The target is a velvet domain-containing protein from Sordariaceae.

Target sequence: MSTSTSGGASFVVQPPEFILTEQNINILAVVRYGPLPPTLLPEDLHALLCLGNPDAKPLADRTVYPVQTGQGLAVTGVALPGEEDRHGAPYAFFLFHNAKFPKEGNYKVGISINEDKIDLTNLAQLWSREFTVGEVAGDMRRSPGEQRIIDKLKDAGVFGAN

Starting nanobody, numbered sequentially along the chain: EVQLVESGGGLVQAGESLRLSCAASGSTFGILATGWYRQPPGKQREGVAAIFVLGKTRYAESVKGRFAISKANAKNTVYLQMNSLRPEDTAVYYCKVYRFFDEYWGQGTQVTVSS

Structure prediction before any mutation:
Amino acid sequence: MSTSTSGGASFVVQPPEFILTEQNINILAVVRYGPLPPTLLPEDLHALLCLGNPDAKPLADRTVYPVQTGQGLAVTGVALPGEEDRHGAPYAFFLFHNAKFPKEGNYKVGISINEDKIDLTNLAQLWSREFTVGEVAGDMRRSPGEQRIIDKLKDAGVFGAN
Amino acid sequence: EVQLVESGGGLVQAGESLRLSCAASGSTFGILATGWYRQPPGKQREGVAAIFVLGKTRYAESVKGRFAISKANAKNTVYLQMNSLRPEDTAVYYCKVYRFFDEYWGQGTQVTVSS
């Protein structure tokens, strides 16, 4: 019987290892945080994407950052049906989608998960695997576990329209 | 680095309004939240209001219904509209910005509310 429901965050879907410059990446990353206590709702959390170099150092140059239509680099959390812990506590899922990288380079994405309070509360920070933006196309296939989460995000309507 | 410039403070009478501005410059990309804090004479600094990157707002109970925080994204500026001011609102008001890995404070602007 697992007694640990880590209060931390993890990537459920990592960025593709290789991305073509200007390729539209429908799903850049999915992060999960939780489990959440009963008084905290996923929509009271937001996650912000930061781009970094392979050493996980934040990049301040906006021109290398991905462009996201209609959503920007911040997203709100959502609970997904059937993705609770063994006691029924929900997790918050954060989807970063519709991204295009304008410049070649080797990067990581950093995700900051925060609770919206007057004194903003940082709940977690995590960094993705390294990926390359350039002239090599990546494998976009998903594992069954990843695809399950992606399908639930689609069913929940979190993918934005054009 | 981010530089914050507060403006709009001054002396007003009870019942009047003021609008404070917090203009951010420098590396303003990646702001998670902007908050207003105040330090009354002889007291500790306390949170007043915050606006978050996705637009949600939060207020201290003492100002709820009287103060409104808003932002003008094109100008990297956050405003605090302060209505129905009371003498107990007298304080130095500070702007604070939270970014991904760091936070910055402004220098403060004095608000004095007389009877």
């Amino acid at each position: 019987m697992s007694t640990s429901t880590s209060g931390g965050a993890s990537f459920v879907v990592q960025p593709p290892e290789f991305i073509l410059t200007e390729q539209n990446i429908n799903i850049l990353a999915v992060v999960r945080y939780g489990p959440l206590p009963p008084t905290l709702l996923p929509e009271d959390l937001h996650a912000l994407l930061c781009l970094g170099n392979p050493d996980a150092k934040p990049l301040a140059d906006r021109t290398v950052y991905p462009v996201q239509t209609g959503q920007g680099l911040a997203v709100t959390g959502v609970a997904l049906p059937g993705e609770e812990d063994r006691h029924g506590a929900p997790y918050a899922f954060f989807l970063f989608h519709n991204a295009k990288f304008p410049k070649e380079g080797n990067y990581k994405v950093g995700i900051s998960i925060n609770e919206d309070k007057i004194d903003l509360t940082n709940l977690a920070q995590l960094w993705s695997r390294e990926f390359t933006v350039g002239e090599v196309a990546g494998d976009m296939r998903r594992s069954p576990g990843e695809q399950r989460i992606i399908d639930k995000l689609k069913d929940a309507g979190v993918f934005g329209a054009n | 680095e981010v530089q914050l410039v507060e403006s709009g403070g001054g002396l007003v009478q009870a019942g009047e309004s003021l609008r404070l501005s917090c203009a951010a410059s420098g590396s303003t990309f990646g702001i998670l939240a902007t908050g207003w804090y105040r330090q009354p004479p002889g007291k500790q600094r306390e949170g007043v209001a915050a606006i978050f990157v996705l637009g949600k707002t939060r207020y201290a109970e003492s100002v709820k219904g009287r103060f409104a925080i808003s932002k003008a994204n094109a100008k990297n500026t956050v405003y605090l509209q302060m209505n129905s001011l009371r003498p107990e609102d007298t304080a130095v008001y500070y702007c604070k910005v939270y970014r991904f890995f760091d936070e910055y404070w402004g220098q403060g602007t004095q608000v004095t509310v007389s009877s």

Every structure and binding verdict here comes from computation, and none from experiment.

The first design mutates the nanobody's Phe52 to Gly. This CDR2 ring rests against the target's His46, Asp116, Lys117 and Leu120. Carrying Gly52, the modeled complex appears less stable than the starting one, which remains the current lead. Glycine only grazes Asp116, the pose shifts, and the nanobody's Arg58 loses its salt bridge to target Asp44. Removing the side chain probably leaves this loop without support.

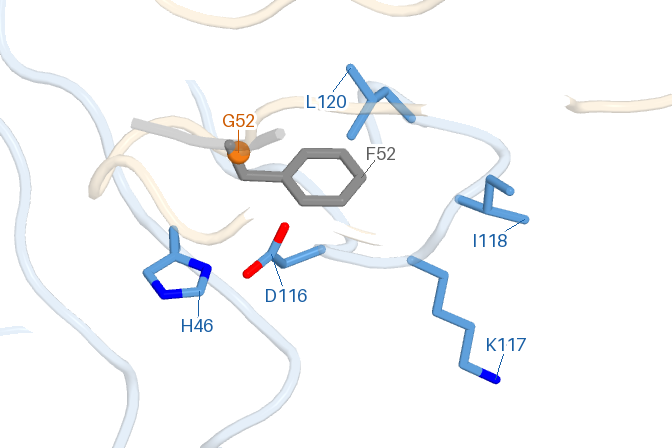
Phe52 to Gly near target His46, Asp116, Lys117 and Leu120, with the old side chain gray, the new one orange and target residues blue. Throughout, dashed lines are the polar contacts of just the one model drawn; the text follows the consensus of the predictions, so the two can differ.

Next is Phe101 to Tyr in CDR3, where the ring touches the target's Pro58, Gln125 and Trp127. The modeled complex suggests that binding is essentially unchanged, so the current lead stays. Tyrosine keeps the same neighbors, and its hydroxyl seems to add little.

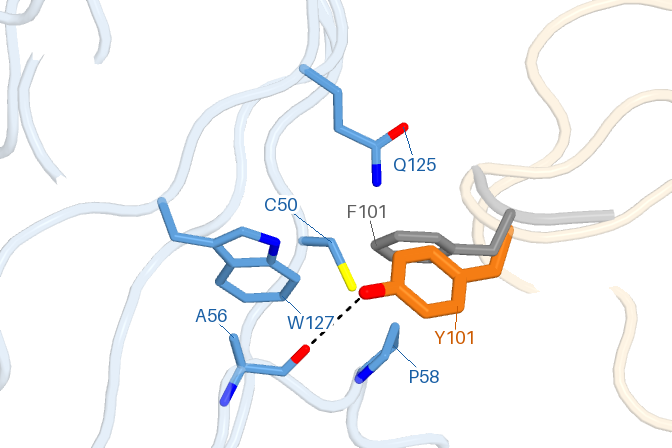
Phe101 to Tyr beside target Pro58, Gln125 and Trp127.

Also in CDR3, Tyr98 lies against the target's Asp119 and Leu120 and hydrogen-bonds to Asp119. Judged against the current lead, Tyr98 to Trp confers improved predicted binding, and it is carried forward. The hydrogen bond disappears, as does one from framework Tyr37 to the target's Ile118 backbone. The larger ring may cover Asp119 and Leu120 well enough to outweigh those losses.

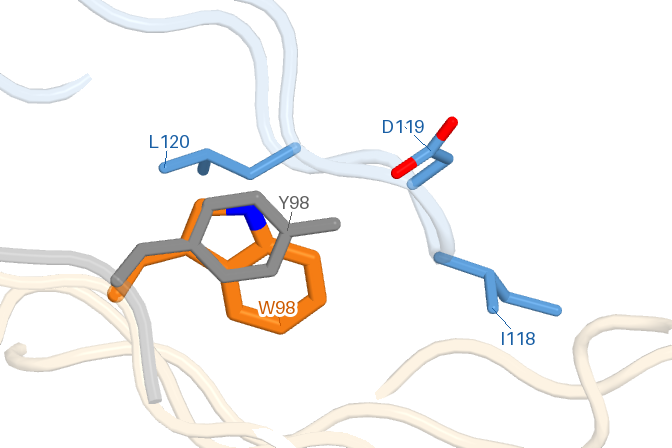
Tyr98 to Trp beside target Ile118, Asp119 and Leu120.

Arg58 to Tyr replaces a CDR2 residue that forms a salt bridge with target Asp44 and a hydrogen bond with the Asp116 backbone. In silico, affinity declines sharply, and the mutation is dropped. Tyrosine keeps the backbone bond and leans on Asp116, Lys117 and Ile118, but the salt bridge is gone, and the nanobody's Phe52 and Val53 lose target His46. A rigid ring here may unsettle the rest of CDR2.

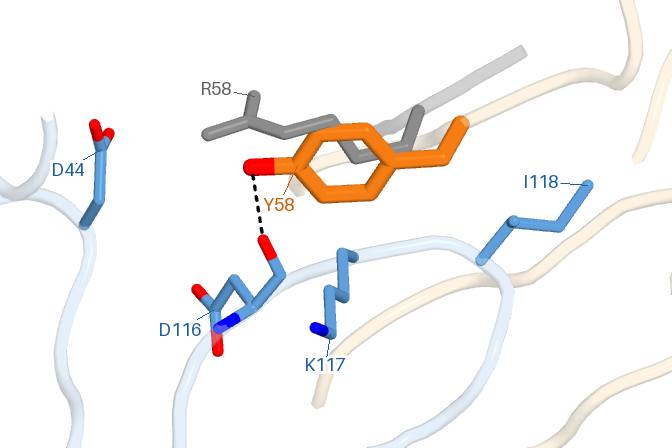
Arg58 to Tyr among target Asp44, Asp116, Lys117 and Ile118.

The next design combines Val53 to Ala, Arg58 to Glu and Trp98 to Tyr. On the target, Val53 touches His46 and Ala74, Arg58 pairs with Asp44, and Trp98 covers Asp119 and Leu120. Predicted affinity decreases greatly, and the current lead stands. All three replacements make only glancing contact. The interface seems to loosen in several places, so no single mutation can be blamed.

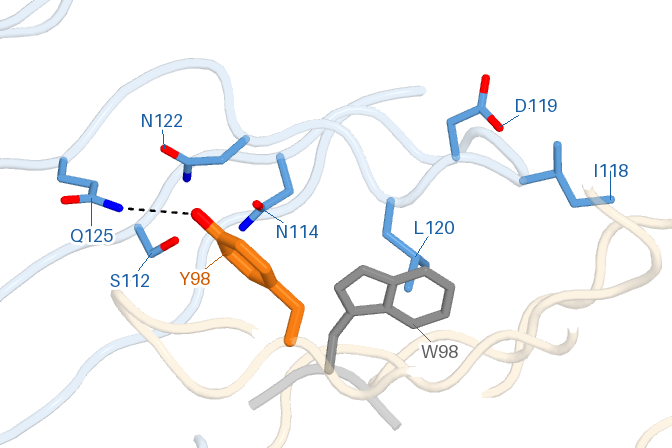
Trp98 to Tyr near target Ile118, Asp119 and Leu120.

Lys56 to Asn comes with Phe100 to Ala and Phe101 to Gly. Lys56, in CDR2, bonds to the target's Asp44 and Glu43 backbone. In CDR3, Phe100 sits on target Leu48, Cys50 and the Gly110 to Ser112 strand, and Phe101 touches Pro58. The prediction: no real change in binding, and no new lead. Ala100 and Gly101 make no lasting contact, while Asn56 hydrogen-bonds to target Asp116, and the nanobody's Tyr37 and Trp98 gain contact with Ile118. Those gains may compensate, or the two rings may matter less than their contacts imply.

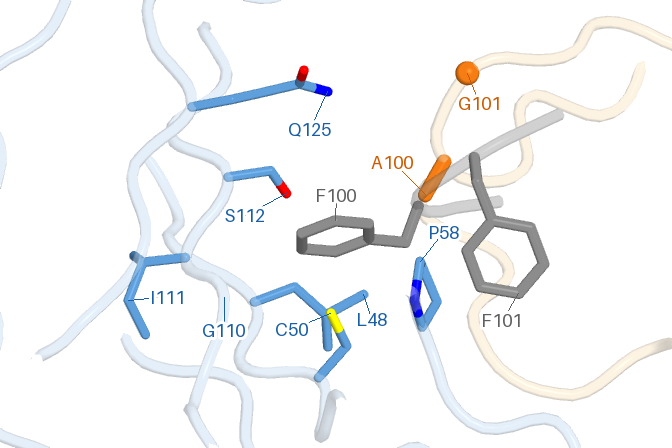
Phe100 to Ala and Phe101 to Gly near target Leu48, Cys50, Pro58 and Ser112.

Another design makes Phe29 to Ser, Lys56 to Gly and Trp98 to Tyr. Phe29, in CDR1, lies against the target's Arg62 and Tyr65, while Lys56 holds Glu43 and Asp44, and Trp98 covers Asp119 and Leu120. Carrying these mutations, the modeled complex appears far less stable than the current lead, and they are discarded. Ser29 keeps only Arg62, and Gly56 has no steady partner. Tyr98 hydrogen-bonds to Asp119 and the Leu120 backbone, apparently too little to offset the lost side-chain surface.

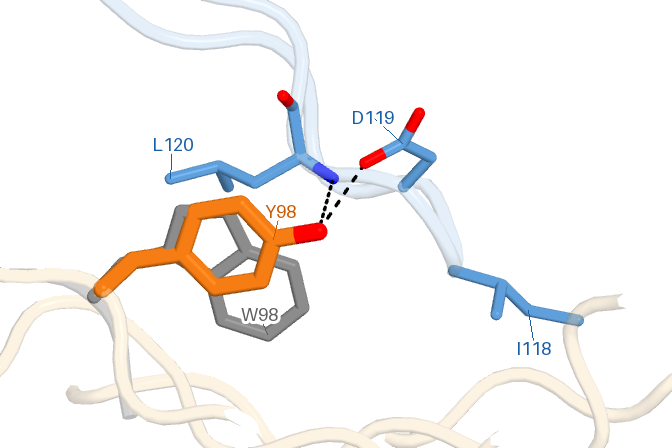
Trp98 to Tyr alongside target Ile118, Asp119 and Leu120.

Leu54 to Arg alters a CDR2 residue resting on the target strand of Ala74, Val75 and Thr76. The modeled complex suggests that this loosens binding, so leucine stays. Arginine makes new hydrogen bonds to Thr76 and the Ala74 backbone, but these may not repay the cost of stripping water from a charged group where leucine already fits.

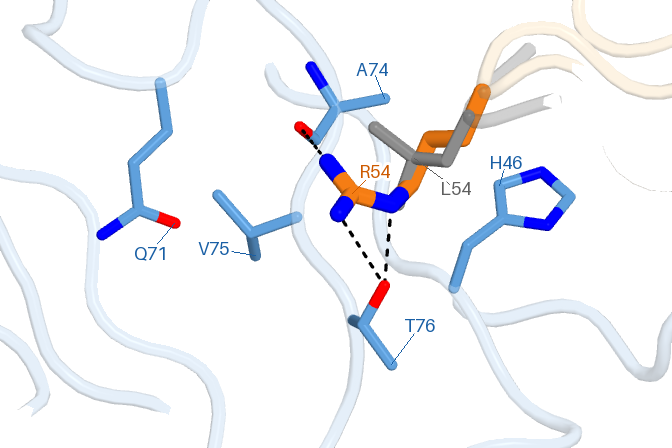
Leu54 to Arg against target Ala74, Val75 and Thr76.

Three CDR2 mutations follow: Leu54 to Tyr, Lys56 to His and Arg58 to His. Leu54 covers that same target strand, and both basic residues pair with target Asp44. Judged against the current lead, the set confers greatly diminished predicted binding and is dropped. Tyr54 hydrogen-bonds to His46 but leaves Val75 and Thr76, and both histidines bond to Asp116 in place of Asp44. Giving up the strand and the salt bridges together may be too costly.

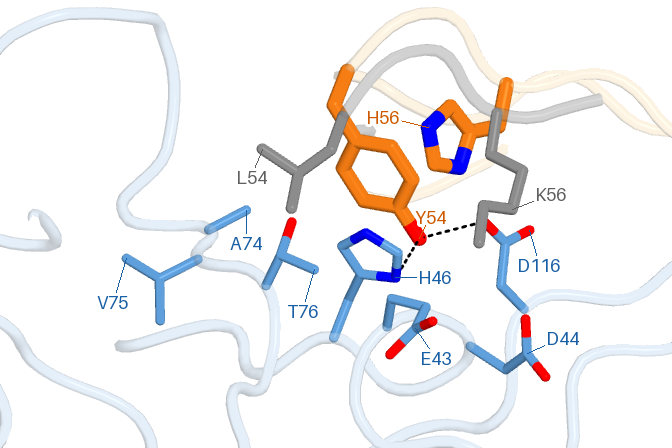
Leu54 to Tyr and Lys56 to His near target Asp44, His46, Ala74 and Asp116.

Leu54 to Asp is then tried with Tyr59 to Arg and Phe100 to Arg. Leu54 and Phe100 each cover a patch of target strand, whereas Tyr59, in CDR2, just brushes target Ile118. In silico, affinity falls far below the current lead's, and nothing is kept. Asp54 sits near the target's like-charged Asp116, Arg100 retains only Cys50, and Arg59 stays peripheral. Charge repulsion and lost hydrophobic contact are both plausible causes.

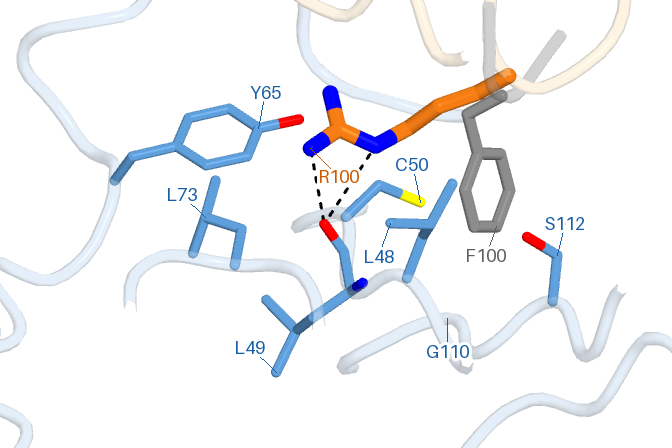
Phe100 to Arg near target Leu48, Cys50, Gly110 and Ser112.

The next design brings Gly30 to Tyr and Ile31 to Val in CDR1, plus Phe52 to Asn. Gly30 skims target Leu48, Ile31 has no steady contact, and Phe52 lies between target His46 and Leu120. Predicted affinity increases, making this the current lead. Tyr30 settles against the target's Cys50 and Tyr65, hydrogen-bonding to Tyr65 and the backbones of Leu51 and Leu59. Asn52 keeps His46 and bonds to Asp116, while Val31 only grazes Leu48. Filling the space beside glycine looks helpful, though no mutation is tested alone.

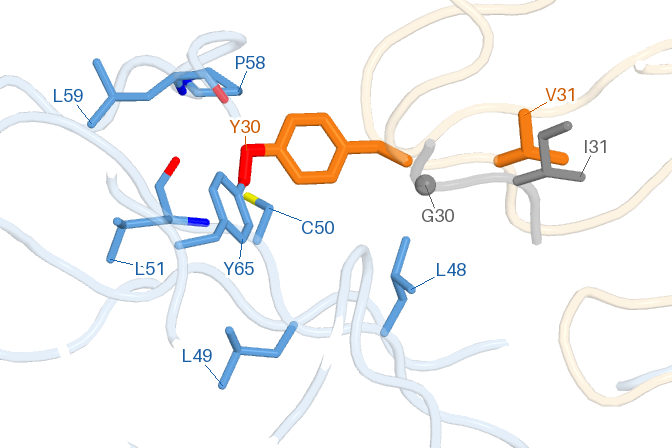
Gly30 to Tyr and Ile31 to Val near target Leu48, Cys50, Leu51, Leu59 and Tyr65.

Phe29 to Ser, Tyr30 to Gly and Arg58 to Met come next. Phe29 touches the target's Ala60, Arg62 and Tyr65, Tyr30 has the contacts just described, and Arg58 bridges to target Asp44. The prediction: binding about the same, with the current lead retained. Ser29 keeps Arg62, Gly30 loses nearly everything, and Met58 rests on Asp116 and Lys117. The nanobody's Lys56 gains a salt bridge to Asp116, but the contacts do not really explain so mild a result.

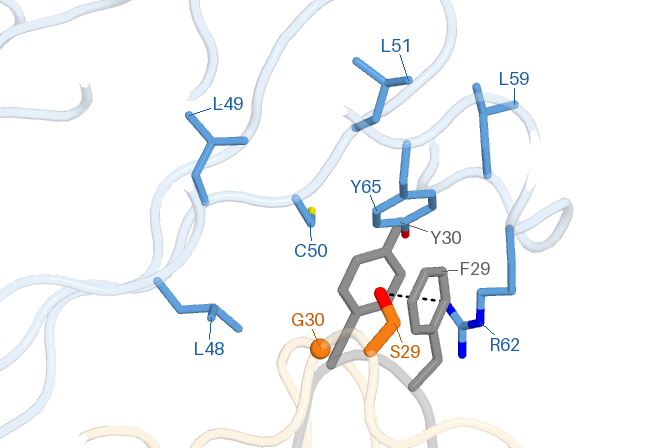
Tyr30 to Gly and Phe29 to Ser near target Cys50, Leu59, Arg62 and Tyr65.

Three phenylalanines change in the following design: Phe29 to Leu, Phe100 to Trp and Phe101 to Met. On the target, they touch the Arg62 loop, the surface from Cys50 to Trp127, and Pro58, respectively. Carrying all three, the modeled complex appears much less stable, and the current lead holds. Leu29 disengages, Trp100 spreads to Pro58 but loses Phe100's backbone hydrogen bond to Gln125, and Met101 moves toward Asn122. The nanobody's Tyr30 also loses much of its hold, perhaps because the bulkier Trp100 competes for space near Cys50.

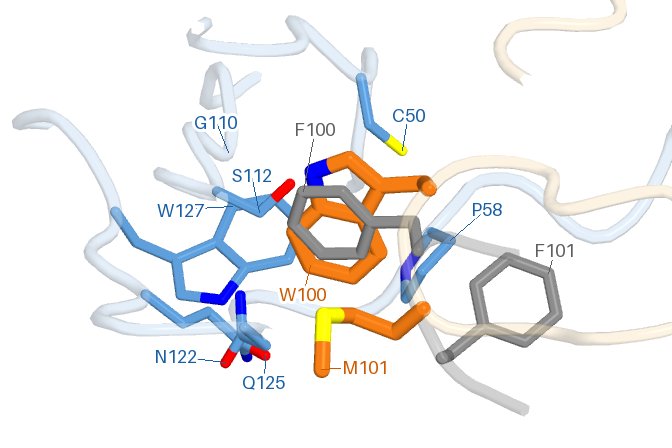
Phe100 to Trp and Phe101 to Met near target Cys50, Pro58, Asn122, Gln125 and Trp127.

Phe29 to Tyr is combined with Arg58 to Glu and Phe101 to Tyr. The old residues contact the target's Arg62 loop, Asp44 and Asp116, and Pro58, respectively. The modeled complex suggests tighter binding, and this becomes the current lead. Tyr29 touches Ala60 and Arg62, Tyr101 keeps Pro58, and Glu58 lies along Asp116, Lys117 and Ile118. The nanobody's Leu32 gains a backbone hydrogen bond to target His46, hinting at better overall seating. Glu58 appeared earlier in a much poorer design, so its context probably matters.

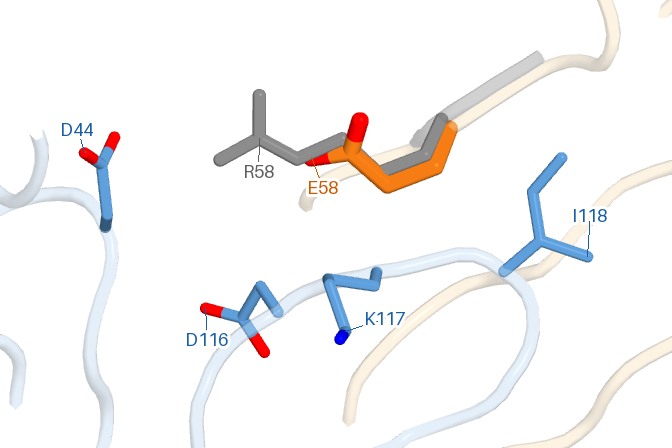
Arg58 to Glu among target Asp44, Asp116, Lys117 and Ile118.

Next come Tyr30 to Trp, Val53 to Ile and Leu54 to Asn. Tyr30 bonds to the target's Leu51 and Leu59 backbones, Val53 touches target Leu48 and Ala74, and Leu54 spans Ala74 to Thr76. Judged against the current lead, these confer much weaker predicted binding and are left behind. Trp30 loses the Leu51 bond, Ile53 loses Ala74, and Asn54 holds only Ala74. The nanobody's Leu32 and Ala33 also leave target Leu120, suggesting a poorer fit across both loops.

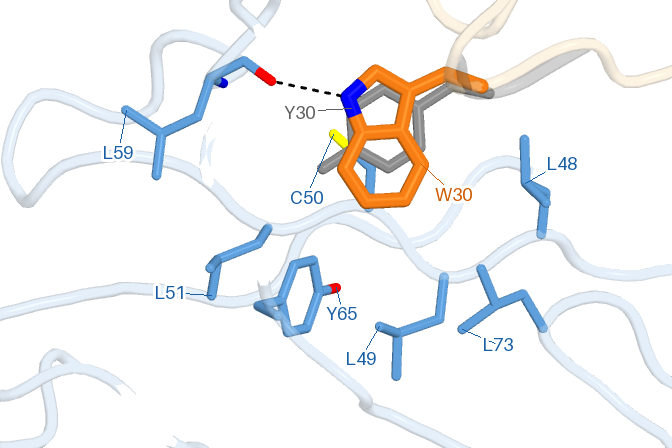
Tyr30 to Trp near target Cys50, Leu51, Leu59 and Tyr65.

Another design makes Tyr29 to Phe, Tyr30 to Ala and Val53 to Ala. Tyr29 touches the target's Ala60 and Arg62, Tyr30 nestles among Leu48, Cys50, Leu59 and Tyr65, and Val53 meets Leu48 and Ala74. In silico, affinity declines steeply, so the current lead stays. All three replacements merely brush the target. Since an earlier design tolerated losing Tyr30, the cause may be thinning CDR1 and CDR2 together.

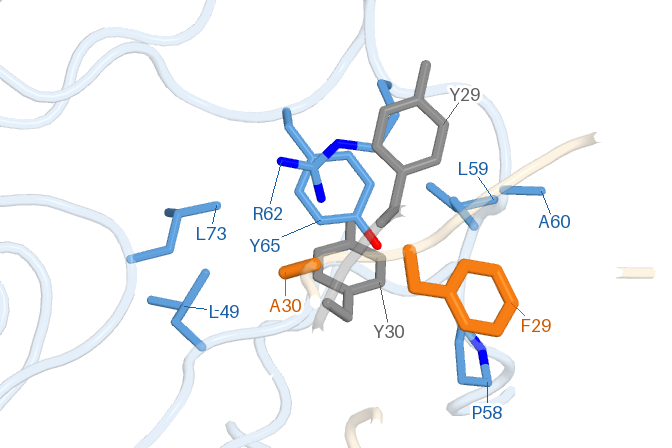
Tyr30 to Ala and Tyr29 to Phe near target Leu59, Ala60, Arg62 and Tyr65.

Asn52 to Asp arrives with Lys96 to Met and Tyr101 to Leu. Asn52 hydrogen-bonds to target Asp116, Lys96 in CDR3 grazes target Asp119, and Tyr101 touches Pro58. Predicted affinity decreases greatly, and the design is set aside. No reliable binding arrangement emerges, so its contacts cannot be read. Repulsion between Asp52 and the target's Asp116 is a reasonable guess.

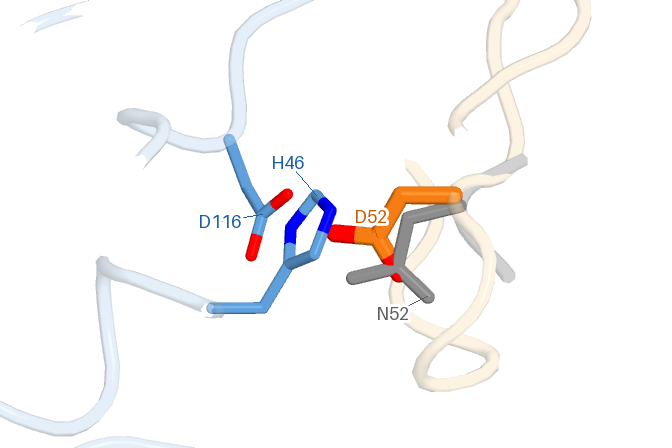
Asn52 to Asp near target His46 and Asp116, with the variant laid onto the earlier design's pose.

Ala33 to Trp is tried with Tyr59 to Phe and Phe100 to Ile. Ala33, in CDR1, touches target Leu120, Tyr59 skims Ile118, and Phe100 spans the surface from Cys50 to Trp127. The prediction: a much worse binder, leaving the current lead in place. Trp33 makes extensive contact around Lys117 and Ile118, Phe59 stays peripheral, and Ile100 loses Gly110, Ile111 and Trp127. The nanobody's Leu32 and Tyr30 lose hydrogen bonds too, so the large ring may be wedging CDR1 out of place.

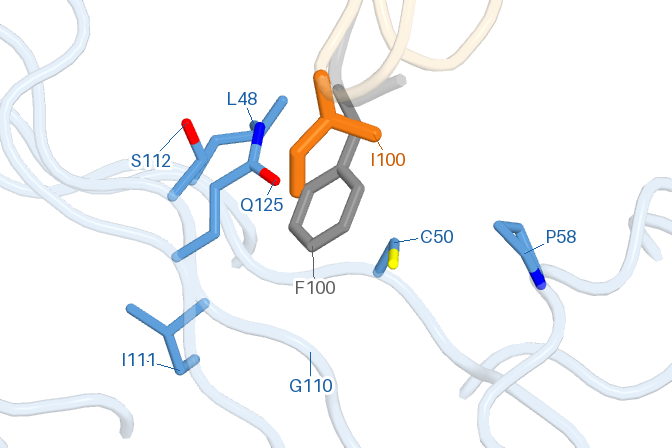
Phe100 to Ile near target Leu48, Cys50, Ser112 and Gln125.

The best design overall carries Phe29 to Tyr, Gly30 to Tyr, Ile31 to Val, Phe52 to Asn, Arg58 to Glu, Tyr98 to Trp and Phe101 to Tyr. It is predicted to bind far better than the starting nanobody, with a confidently modeled interface.

Final sequence: EVQLVESGGGLVQAGESLRLSCAASGSTYYVLATGWYRQPPGKQREGVAAINVLGKTEYAESVKGRFAISKANAKNTVYLQMNSLRPEDTAVYYCKVWRFYDEYWGQGTQVTVSS

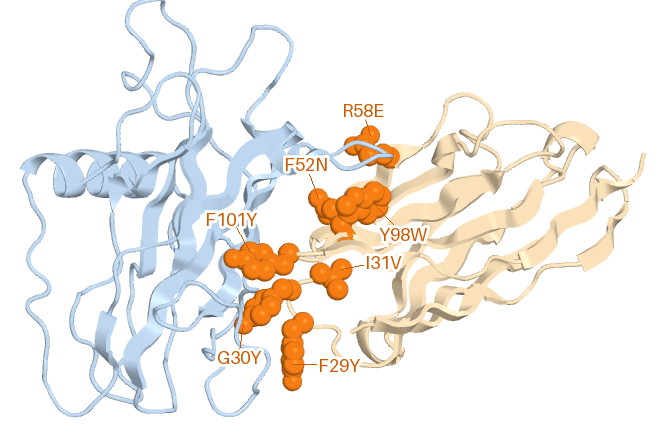
The whole final complex, with the target pale blue, the nanobody pale orange and side chains that differ from the start as orange spheres.

For this target, the predictions most clearly favor two nanobody residues supported by single mutations: Trp98 over the target's Asp119 and Leu120, and hydrophobic Leu54 on the Ala74 to Thr76 strand. Around them, the best model uses Val53 against target Leu48 and Ala74, a small Ala33 beside Leu120, neutral Asn52 bonding to Asp116, and Lys56 pairing with Asp44. Nanobody position 58 can do without its salt bridge, with flexible Glu or Met accepted in some combinations.

Aromatic residues at nanobody positions 29, 30, 100 and 101 cover the target's Arg62 loop, Cys50 and Pro58. Tyr30 and Phe100 make broad contact, though each can be removed at little predicted cost alongside certain other mutations.

The predictions disfavor glycine at nanobody position 52, a ring at 58, and charged or polar residues at 54. With less certainty, because the mutations came in groups, they also disfavor aspartate at 52, alanine at 53, and tryptophan at 30, 33 or 100. Throughout, they tend to reward a good overall fit more than additional hydrogen bonds.